Side-chain edits in a nanobody against a Ligilactobacillus LpdD-like protein

The starting design was a 122-residue nanobody that rested its CDR2 and CDR3 loops against an LpdD-like chaperone-like domain-containing protein from Ligilactobacillus. All structures and binding effects described here were computed, and none were measured.

Target, possibly one domain of the protein: MEQREFSVTLADYTITLTALQLGRDLFVSITGGDVPHIGTLTSYAKEGVLSLQQFPSHSGRVHKDNVLAERVLTTIKPYLQGNCVLTAGVHVDGITKEQIQASFTMVDQLAEKLAQWLKTEQIMTPLPQYKKS

Starting design: QVQLVETGGGLVQAGGSLRLSCAASGNTSGIIQMGWYRQAPGKQRELVAAITKYGFTKYADSVQGRFTISRDNAKNAVYLQMNSLTPEDTAVYFCNADVLDLDSPDFFVDYWGQGTQVTVSS

Predicted starting complex, target first:
């Protein structure tokens, strides 16, 4: 079981991405700010099916953390070997315009770090029988 | 800043199909999600289907498997294919766009079309 964690800090808060490889499948958790949580679930299936669930908050509003997860998935999708599930929950009390803009920058940097790790896993994992074709 | 124009509503017999279209114009660069809500007489407006700008979809349980949402990024358009219609699908269908607007007080703004009537007869 392969696992990695990446963090980026900008605009006075941190977003952390944790990735867990389950065979060919990938589980990703994106958390950050004052209270880590699960606000949204974003998934990619082998056939290219893309689905979203948004959990209600205690305030009755639905979470929109999927915007962050969808950016990450878009970057890593070429390197996925199987299904991928992403959870996202980033909460900053009194979040500012600058902090929202920073969240996009931070998750793009995290997505690049994750993509580099996935590329390394592909190089280290031998392809079955393709060398004989 | 975003205008939404729905087309494709009408009268159809039970078991039939309709395709709704919604085109977005104006300042569309901030659209993160588009979708369809419906409101039947005497009922609250409810989500039918939504699709994010990256293609992630969600559906109401009552339409799962019968309705399909899709989008065309080049046209800033979203479509709802409605199959196996029943009289319970009769409603005004509203196009919605959820827009990230960092200059708004809440950073997210919903825009709505005027609605298109769908009537399913038995």
């Amino acid at each position: 079981m392969e696992q990695r964690e990446f963090s980026v800090t900008l605009a006075d808060y941190t977003i952390t991405l944790t990735a867990l490889q389950l065979g060919r499948d990938l589980f990703v958790s994106i958390t950050g700010g004052d209270v880590p949580h699960i606000g949204t679930l974003t998934s990619y299936a082998k056939e290219g099916v893309l689905s979203l669930q948004q959990f209600p908050s205690h305030s009755g509003r639905v979470h929109k953390d999927n915007v962050l997860a969808e950016r990450v998935l878009t970057t890593i999708k070429p390197y996925l070997q199987g299904n991928c599930v992403l959870t996202a929950g980033v909460h900053v009390d009194g979040i500012t315009k600058e902090q929202i803009q920073a969240s996009f920058t931070m998750v793009d940097q995290l997505a690049e770090k994750l993509a580099q790790w996935l590329k390394t896993e592909q190089i280290m994992t031998p392809l079955p029988q393709y060398k004989k074709s | 800043q975003v205008q939404l124009v729905e087309t494709g509503g009408g009268l159809v017999q039970a078991g039939g199909s309709l395709r709704l279209s919604c085109a977005a114009s104006g300042n569309t660069s901030g659209i993160i999600q588009m979708g369809w809500y419906r409101q039947a007489p005497g009922k609250q407006r409810e989500l039918v289907a939504a699709i994010t700008k990256y293609g992630f979809t969600k559906y109401a349980d009552s339409v799962q498997g019968r309705f399909t949402i899709s989008r065309d990024n080049a046209k800033n358009a979203v479509y709802l294919q409605m199959n196996s219609l029943t009289p319970e699908d009769t409603a005004v269908y509203f196009c919605n766009a959820d827009v990230l607007d960092l200059d708004s007080p809440d950073f997210f703004v919903d825009y709505w079309g005027q609605g298109t009537q769908v009537t399913v007869s038995s």

Numbering is sequential along each chain, with no antibody scheme. In CDR2, Thr57 paired its backbone with a target strand, Phe56 lay between that strand and a helix, and Thr52 and Tyr54 met target Glu70 on the helix. CDR3 contributed hydrophobic contacts and two salt bridges. Each variant was made from the best design so far, and edited residues are always the binder's.

The first variant was Asp98→Asn/Leu102→Ile/Phe108→Met. Asp98 had formed a salt bridge with target Lys64, Phe108 had leaned on that lysine, and Leu102 had touched target Lys97, Ile100 and Gln101. Introduced together, the edits were a large setback for predicted binding. No reliable pose emerged, so the lost charge could not be weighed against the changes in shape.

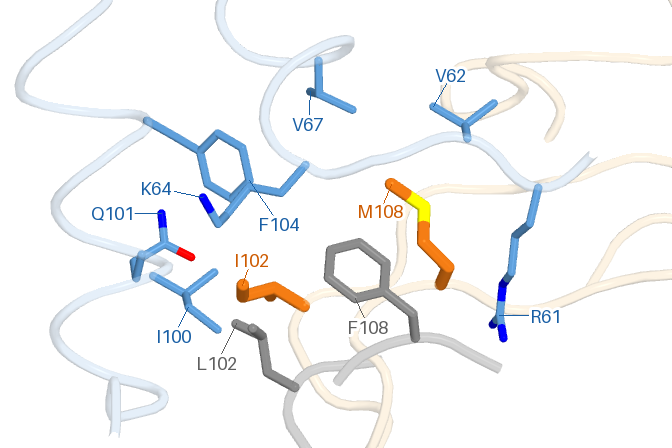
Leu102→Ile and Phe108→Met, with old side chains gray, new ones orange and target residues, including Lys64, Ile100 and Gln101, blue. Throughout, dashed lines are the polar contacts of just the one model drawn; the discussion ignores those that don't recur across predictions.

Phe108→Tyr added a hydroxyl to the ring lying against target Lys64. The predicted outcome was about the same affinity, and Phe108 stayed. Tyrosine made the same contact, suggesting that the hydroxyl added little.

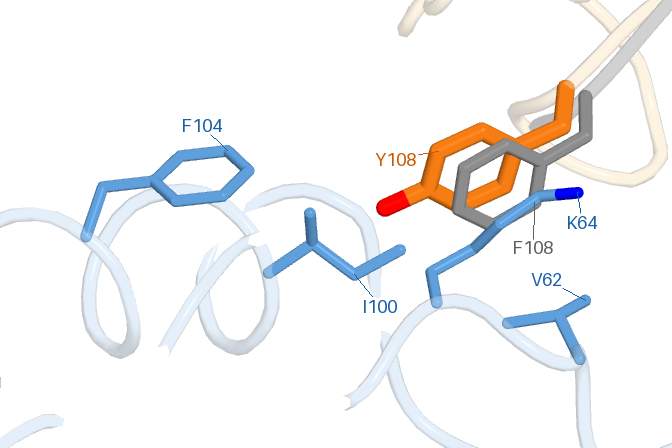
Phe108→Tyr with target Val62, Lys64, Ile100 and Phe104.

Gln33→His/Tyr54→Gln/Asp98→Glu changed a peripheral CDR1 residue, the ring on target Glu70, Arg71 and Thr74, and the partner of target Lys64. This binder was expected to bind less avidly than the start. Glu98 kept the salt bridge and His33 remained peripheral, but the binder's new Gln54 only grazed the target, so lost ring packing was a plausible cause.

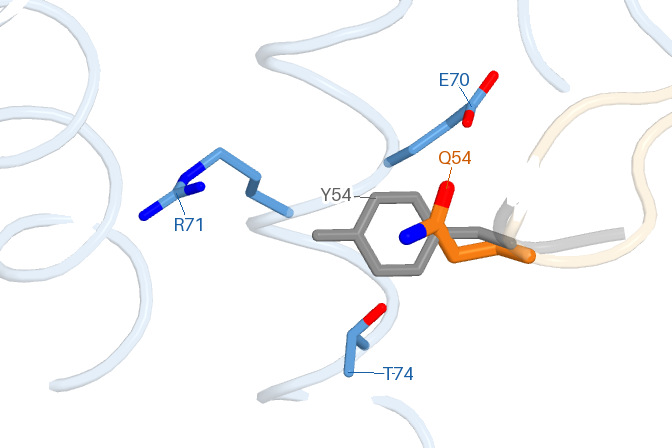
Tyr54→Gln with target Glu70, Arg71 and Thr74.

Next came Ile32→Leu/Phe56→Ile/Asp103→Gly. Ile32 had brushed target Val67, Phe56 had nestled among target Thr42, Leu50, Ser51, Glu70 and Leu73, and Asp103 had paired with target Lys97. Modelling suggested much poorer binding and could not place the binder with confidence. Losing the ring, the salt bridge or both may have been responsible.

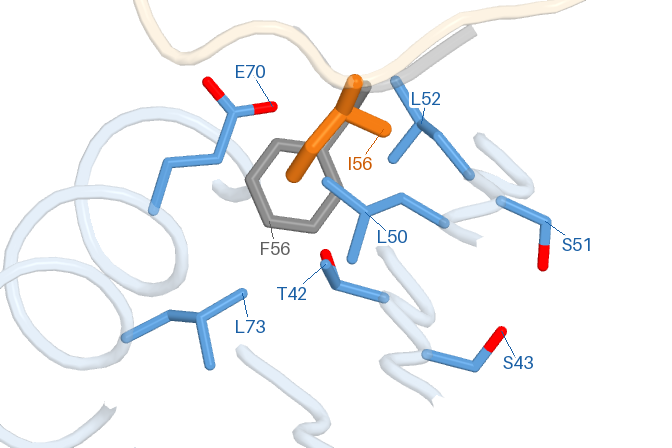
Phe56→Ile with target residues including Thr42, Leu50, Glu70 and Leu73.

Thr57→Gly removed the side chain of the residue whose backbone hydrogen-bonded to target Leu50 and Leu52. For this variant, the predicted strength of binding shrank. Glycine made only faint contact, perhaps because its flexibility loosened a strand pairing that β-branched threonine had supported.

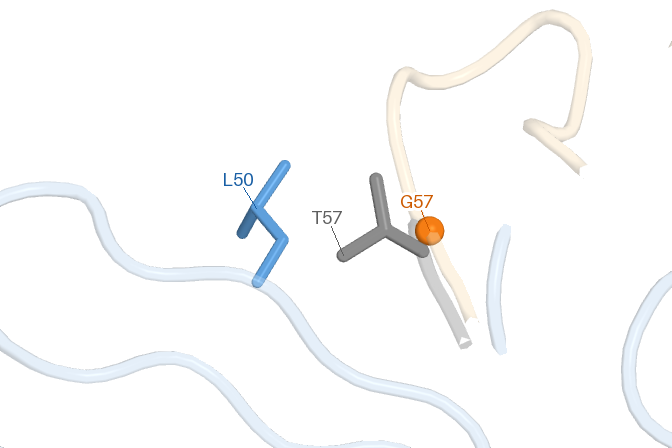
Thr57→Gly with target Leu50.

Tyr54→Trp enlarged the ring on target Glu70, Arg71 and Thr74. In this binder, the edit was a setback for modelled binding. Tryptophan kept the first two contacts but exchanged Thr74 for target Val67, and the bulkier ring apparently fitted the helix less well.

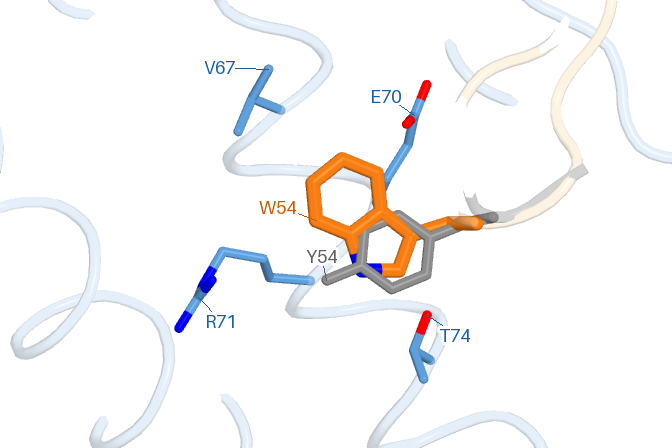
Tyr54→Trp with target Val67, Glu70, Arg71 and Thr74.

Leu100→Tyr replaced the CDR3 side chain resting on target Phe104. The prediction was a large loss of affinity. There was no dependable pose to inspect, though a long, rigid ring with a polar tip may not have fitted where leucine did.

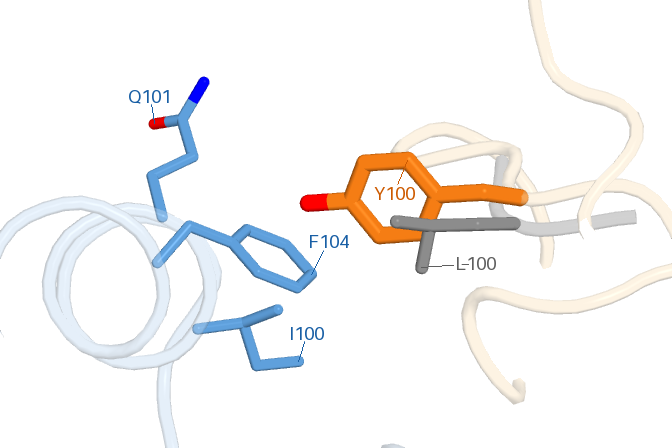
Leu100→Tyr with target Ile100, Gln101 and Phe104.

Tyr54→Arg put a flexible cation in place of the ring on target Glu70, Arg71 and Thr74. The variant was expected to bind more avidly and became the best design so far. Arg54 lay against Glu70 and Arg71, and attraction to the glutamate may have outweighed the nearby like charge, although no salt bridge was seen.

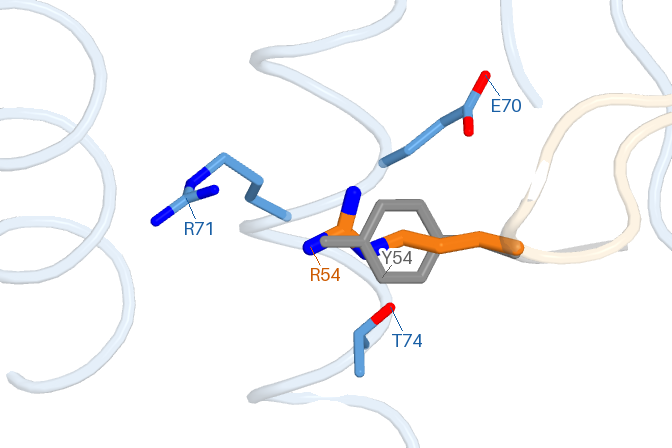
Tyr54→Arg with target Glu70, Arg71 and Thr74.

Phe56→Leu/Thr57→Ser/Asp98→Glu altered the ring between target Leu50 and Leu73, its strand-pairing neighbour and the bridge to target Lys64. The calculations pointed to far poorer binding, with no trustworthy pose. Although each edit was conservative, trimming two adjacent CDR2 residues may have removed too much support.

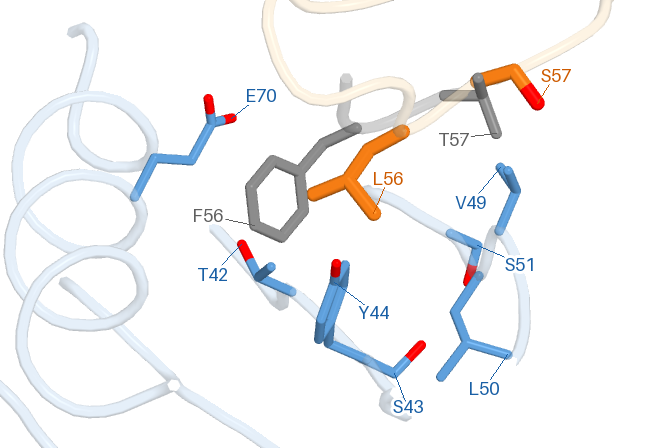
Phe56→Leu and Thr57→Ser with target residues including Thr42, Leu50 and Glu70.

Phe56→Leu/Lys58→Arg/Asp98→Asn changed the same ring and bridge, plus a lysine that touched target Leu52 and hydrogen-bonded to target Gln54. Predicted binding strength fell sharply, and the placement was uncertain. A smaller residue at binder position 56 was again a suspect, but was never tested alone.

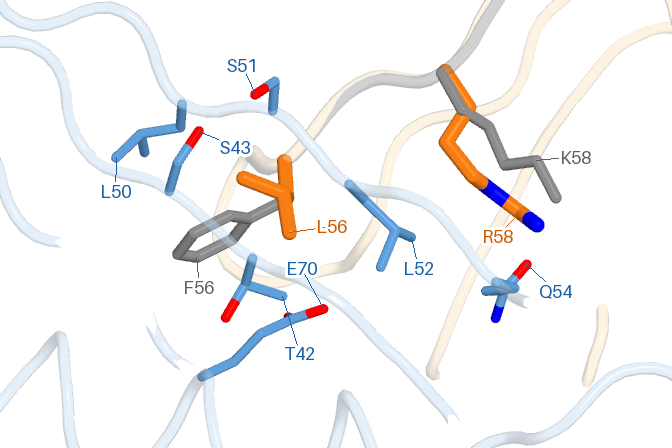
Phe56→Leu and Lys58→Arg laid onto the earlier design's pose, with target residues including Leu50, Leu52 and Gln54.

Lys58→Arg/Asp98→Asn/Leu100→Ser replaced the partners of target Gln54, Lys64 and Phe104, respectively. The combination was a severe setback for computed binding and gave no convincing pose. Small, polar serine probably could not cover Phe104, though the other edits may have contributed.

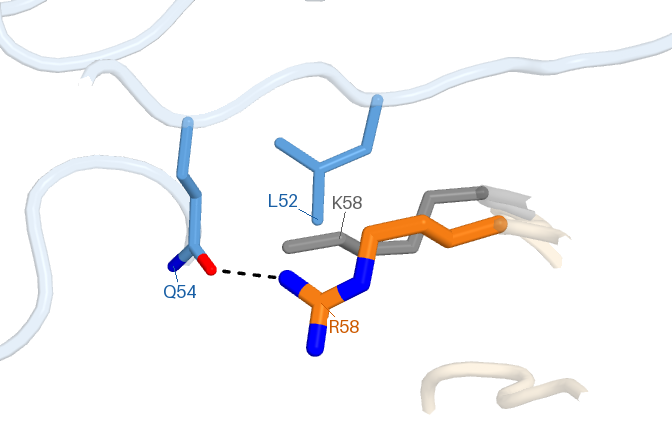
Lys58→Arg with target Leu52 and Gln54.

Arg54→His/Leu100→Val/Leu102→Ile changed the arginine beside target Glu70 and Arg71 and both leucines facing the target helix from Lys97 to Phe104. The predicted outcome was a steep loss of affinity. With the pose unresolved, one could only infer that β-branched residues might reach that helix less well.

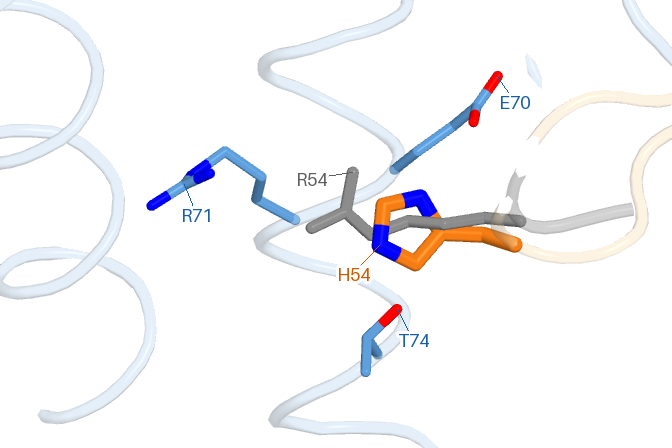
Arg54→His with target Glu70, Arg71 and Thr74.

Ile32→Tyr/Arg54→Tyr/Gly55→Leu replaced that arginine again, along with residues that had only skimmed target Val67 and Leu50. This binder was expected to bind more avidly than the best design so far, and all three edits were carried forward. Tyr32 settled against target Val67 and hydrogen-bonded to target Glu70, Tyr54 regained its original contacts, and Leu55 stayed marginal. Since tyrosine at position 54 had earlier trailed arginine, Tyr32 was the likeliest contributor, but no variant isolated it.

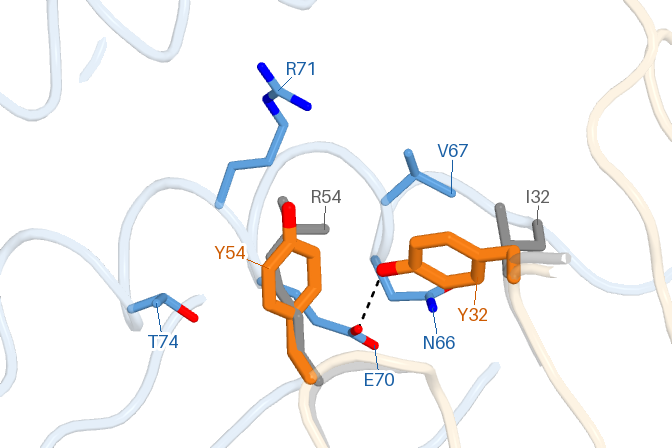
Arg54→Tyr and Ile32→Tyr with target residues including Val67, Glu70 and Arg71.

In Lys58→Arg/Leu102→Ile/Phe108→Leu, the old residues had met target Leu52 and Gln54, the target helix around Ile100, and target Lys64, respectively. Modelling suggested much poorer binding. The pose shifted, Ile102 scarcely reached its helix, and binder Thr52 and Tyr54 left target Glu70. New contacts, including Arg58 with target Leu50 and Leu108 with target Val67, evidently did not compensate.

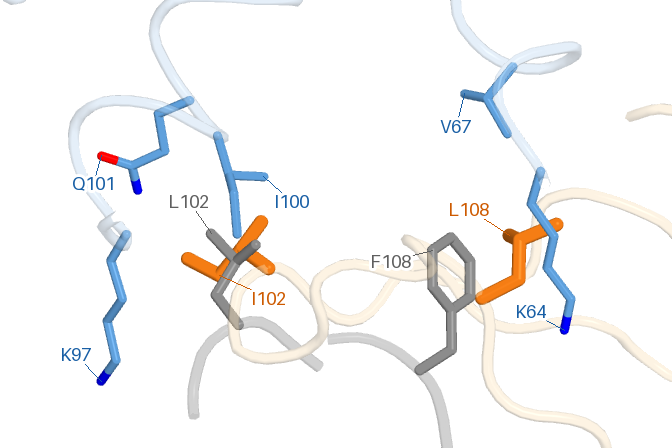
Leu102→Ile and Phe108→Leu with target Lys64, Val67, Lys97, Ile100 and Gln101.

Lys58→Arg was then made alone, at the contact with target Leu52 and Gln54. The computed strength of binding dropped. Arginine kept both partners and the hydrogen bond, so the contacts did not explain the loss.

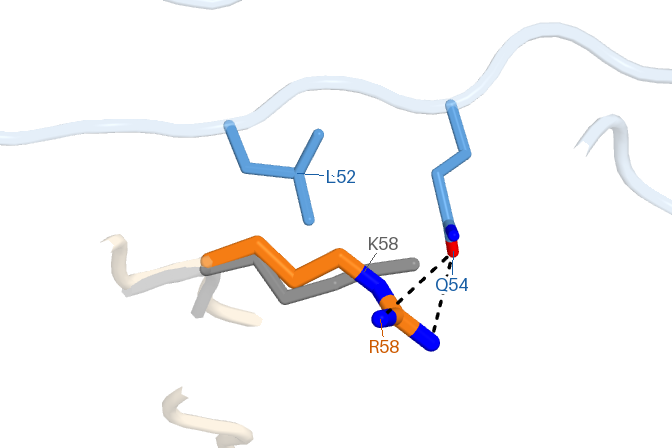
Lys58→Arg with target Leu52 and Gln54.

Phe56→Trp/Lys58→Arg/Asp98→Tyr combined that edit with a larger ring beside target Leu50 and Leu73 and removal of the charge facing target Lys64. Together they improved predicted binding, and the variant became the best design so far. In a shifted pose, Trp56 spanned target Tyr44, Gly48, Leu50, Leu73, Thr74 and Lys77, hydrogen-bonding to Thr74. Arg58 lay on target Leu50 and Leu52, and Tyr98 on target Lys64. Binder Thr57 now paired with target Gly48 and Leu50, and Tyr59 reached target Val49, while Thr52 and Tyr54 let go of target Glu70. The broad indole may have favored this new seating, but the three edits' effects could not be separated.

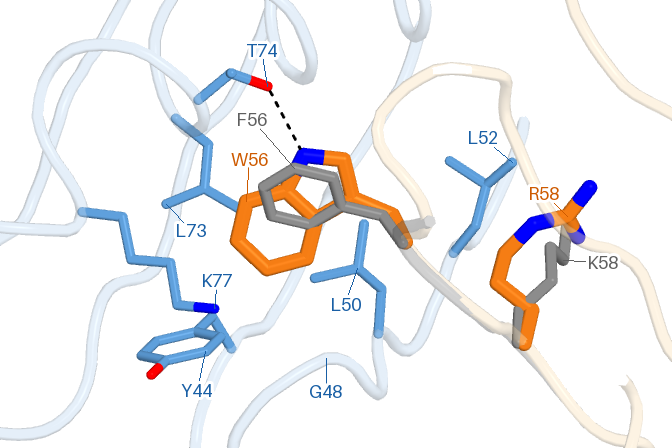
Phe56→Trp and Lys58→Arg, with the old binder laid onto the new pose and target residues including Tyr44, Leu50, Thr74 and Lys77.

Tyr32→Gln/Leu102→Ile/Asp103→Glu changed the ring at target Val67 and Glu70, the leucine on target Lys97 and Ile100, and the bridge to Lys97. A large loss of affinity was predicted. Gln32 lacked the hydrogen bond to Glu70 and hardly reached Val67, a contact that binder Phe108 also lost. Ile102 and Glu103 kept their partners, which pointed toward position 32, although every variant containing Ile102 had fared badly.

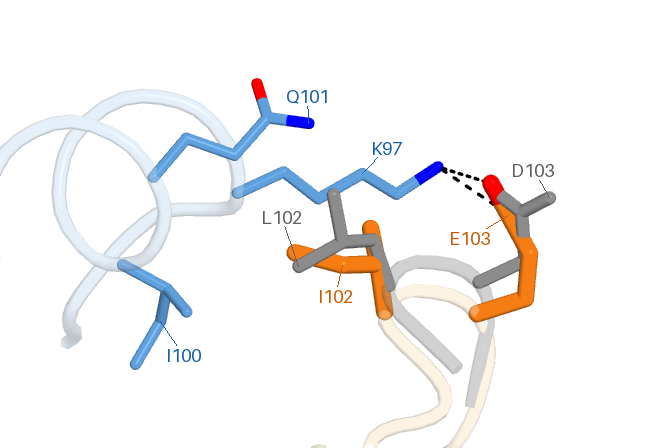
Leu102→Ile and Asp103→Glu with target Lys97, Ile100 and Gln101.

The overall best design carried Ile32→Tyr/Gly55→Leu/Phe56→Trp/Lys58→Arg/Asp98→Tyr. It was predicted to bind far better than the start, with a confidently modelled interface.

Final design: QVQLVETGGGLVQAGGSLRLSCAASGNTSGIYQMGWYRQAPGKQRELVAAITKYLWTRYADSVQGRFTISRDNAKNAVYLQMNSLTPEDTAVYFCNAYVLDLDSPDFFVDYWGQGTQVTVSS

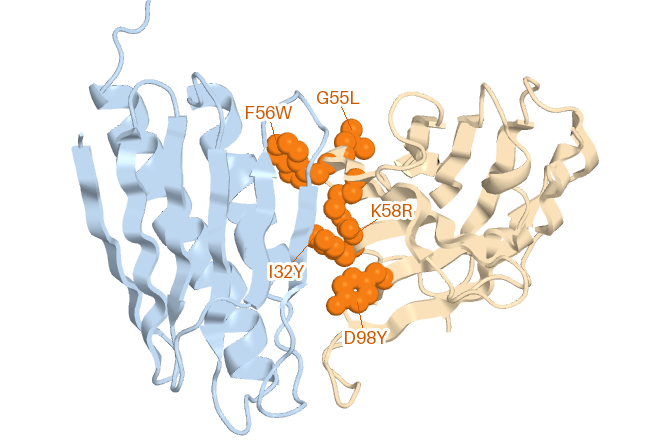
The final complex, with the target pale blue, the binder pale orange and side chains that differ from the start as orange spheres.

Against this target, the predictions favored a large aromatic at binder position 56, between the target's strand and helix, with Thr57 pairing along the strand and Tyr32 reaching target Val67 and Glu70. Position 54 accepted tyrosine or arginine. In CDR3, the favored designs kept Leu100, Leu102 and the unedited Phe107 around target Ile100 and Phe104, an acid at 103 for target Lys97, and an aromatic at 108. The salt bridge from position 98 was dispensable in the final combination, which was also the only favorable setting for Arg58. The predictions argued against Gly57, Trp54, Tyr100 and Arg58 as single binder edits and, less certainly because other edits came with them, against a smaller residue at 56 or 100, Asn98, Ile102 or giving up Tyr32.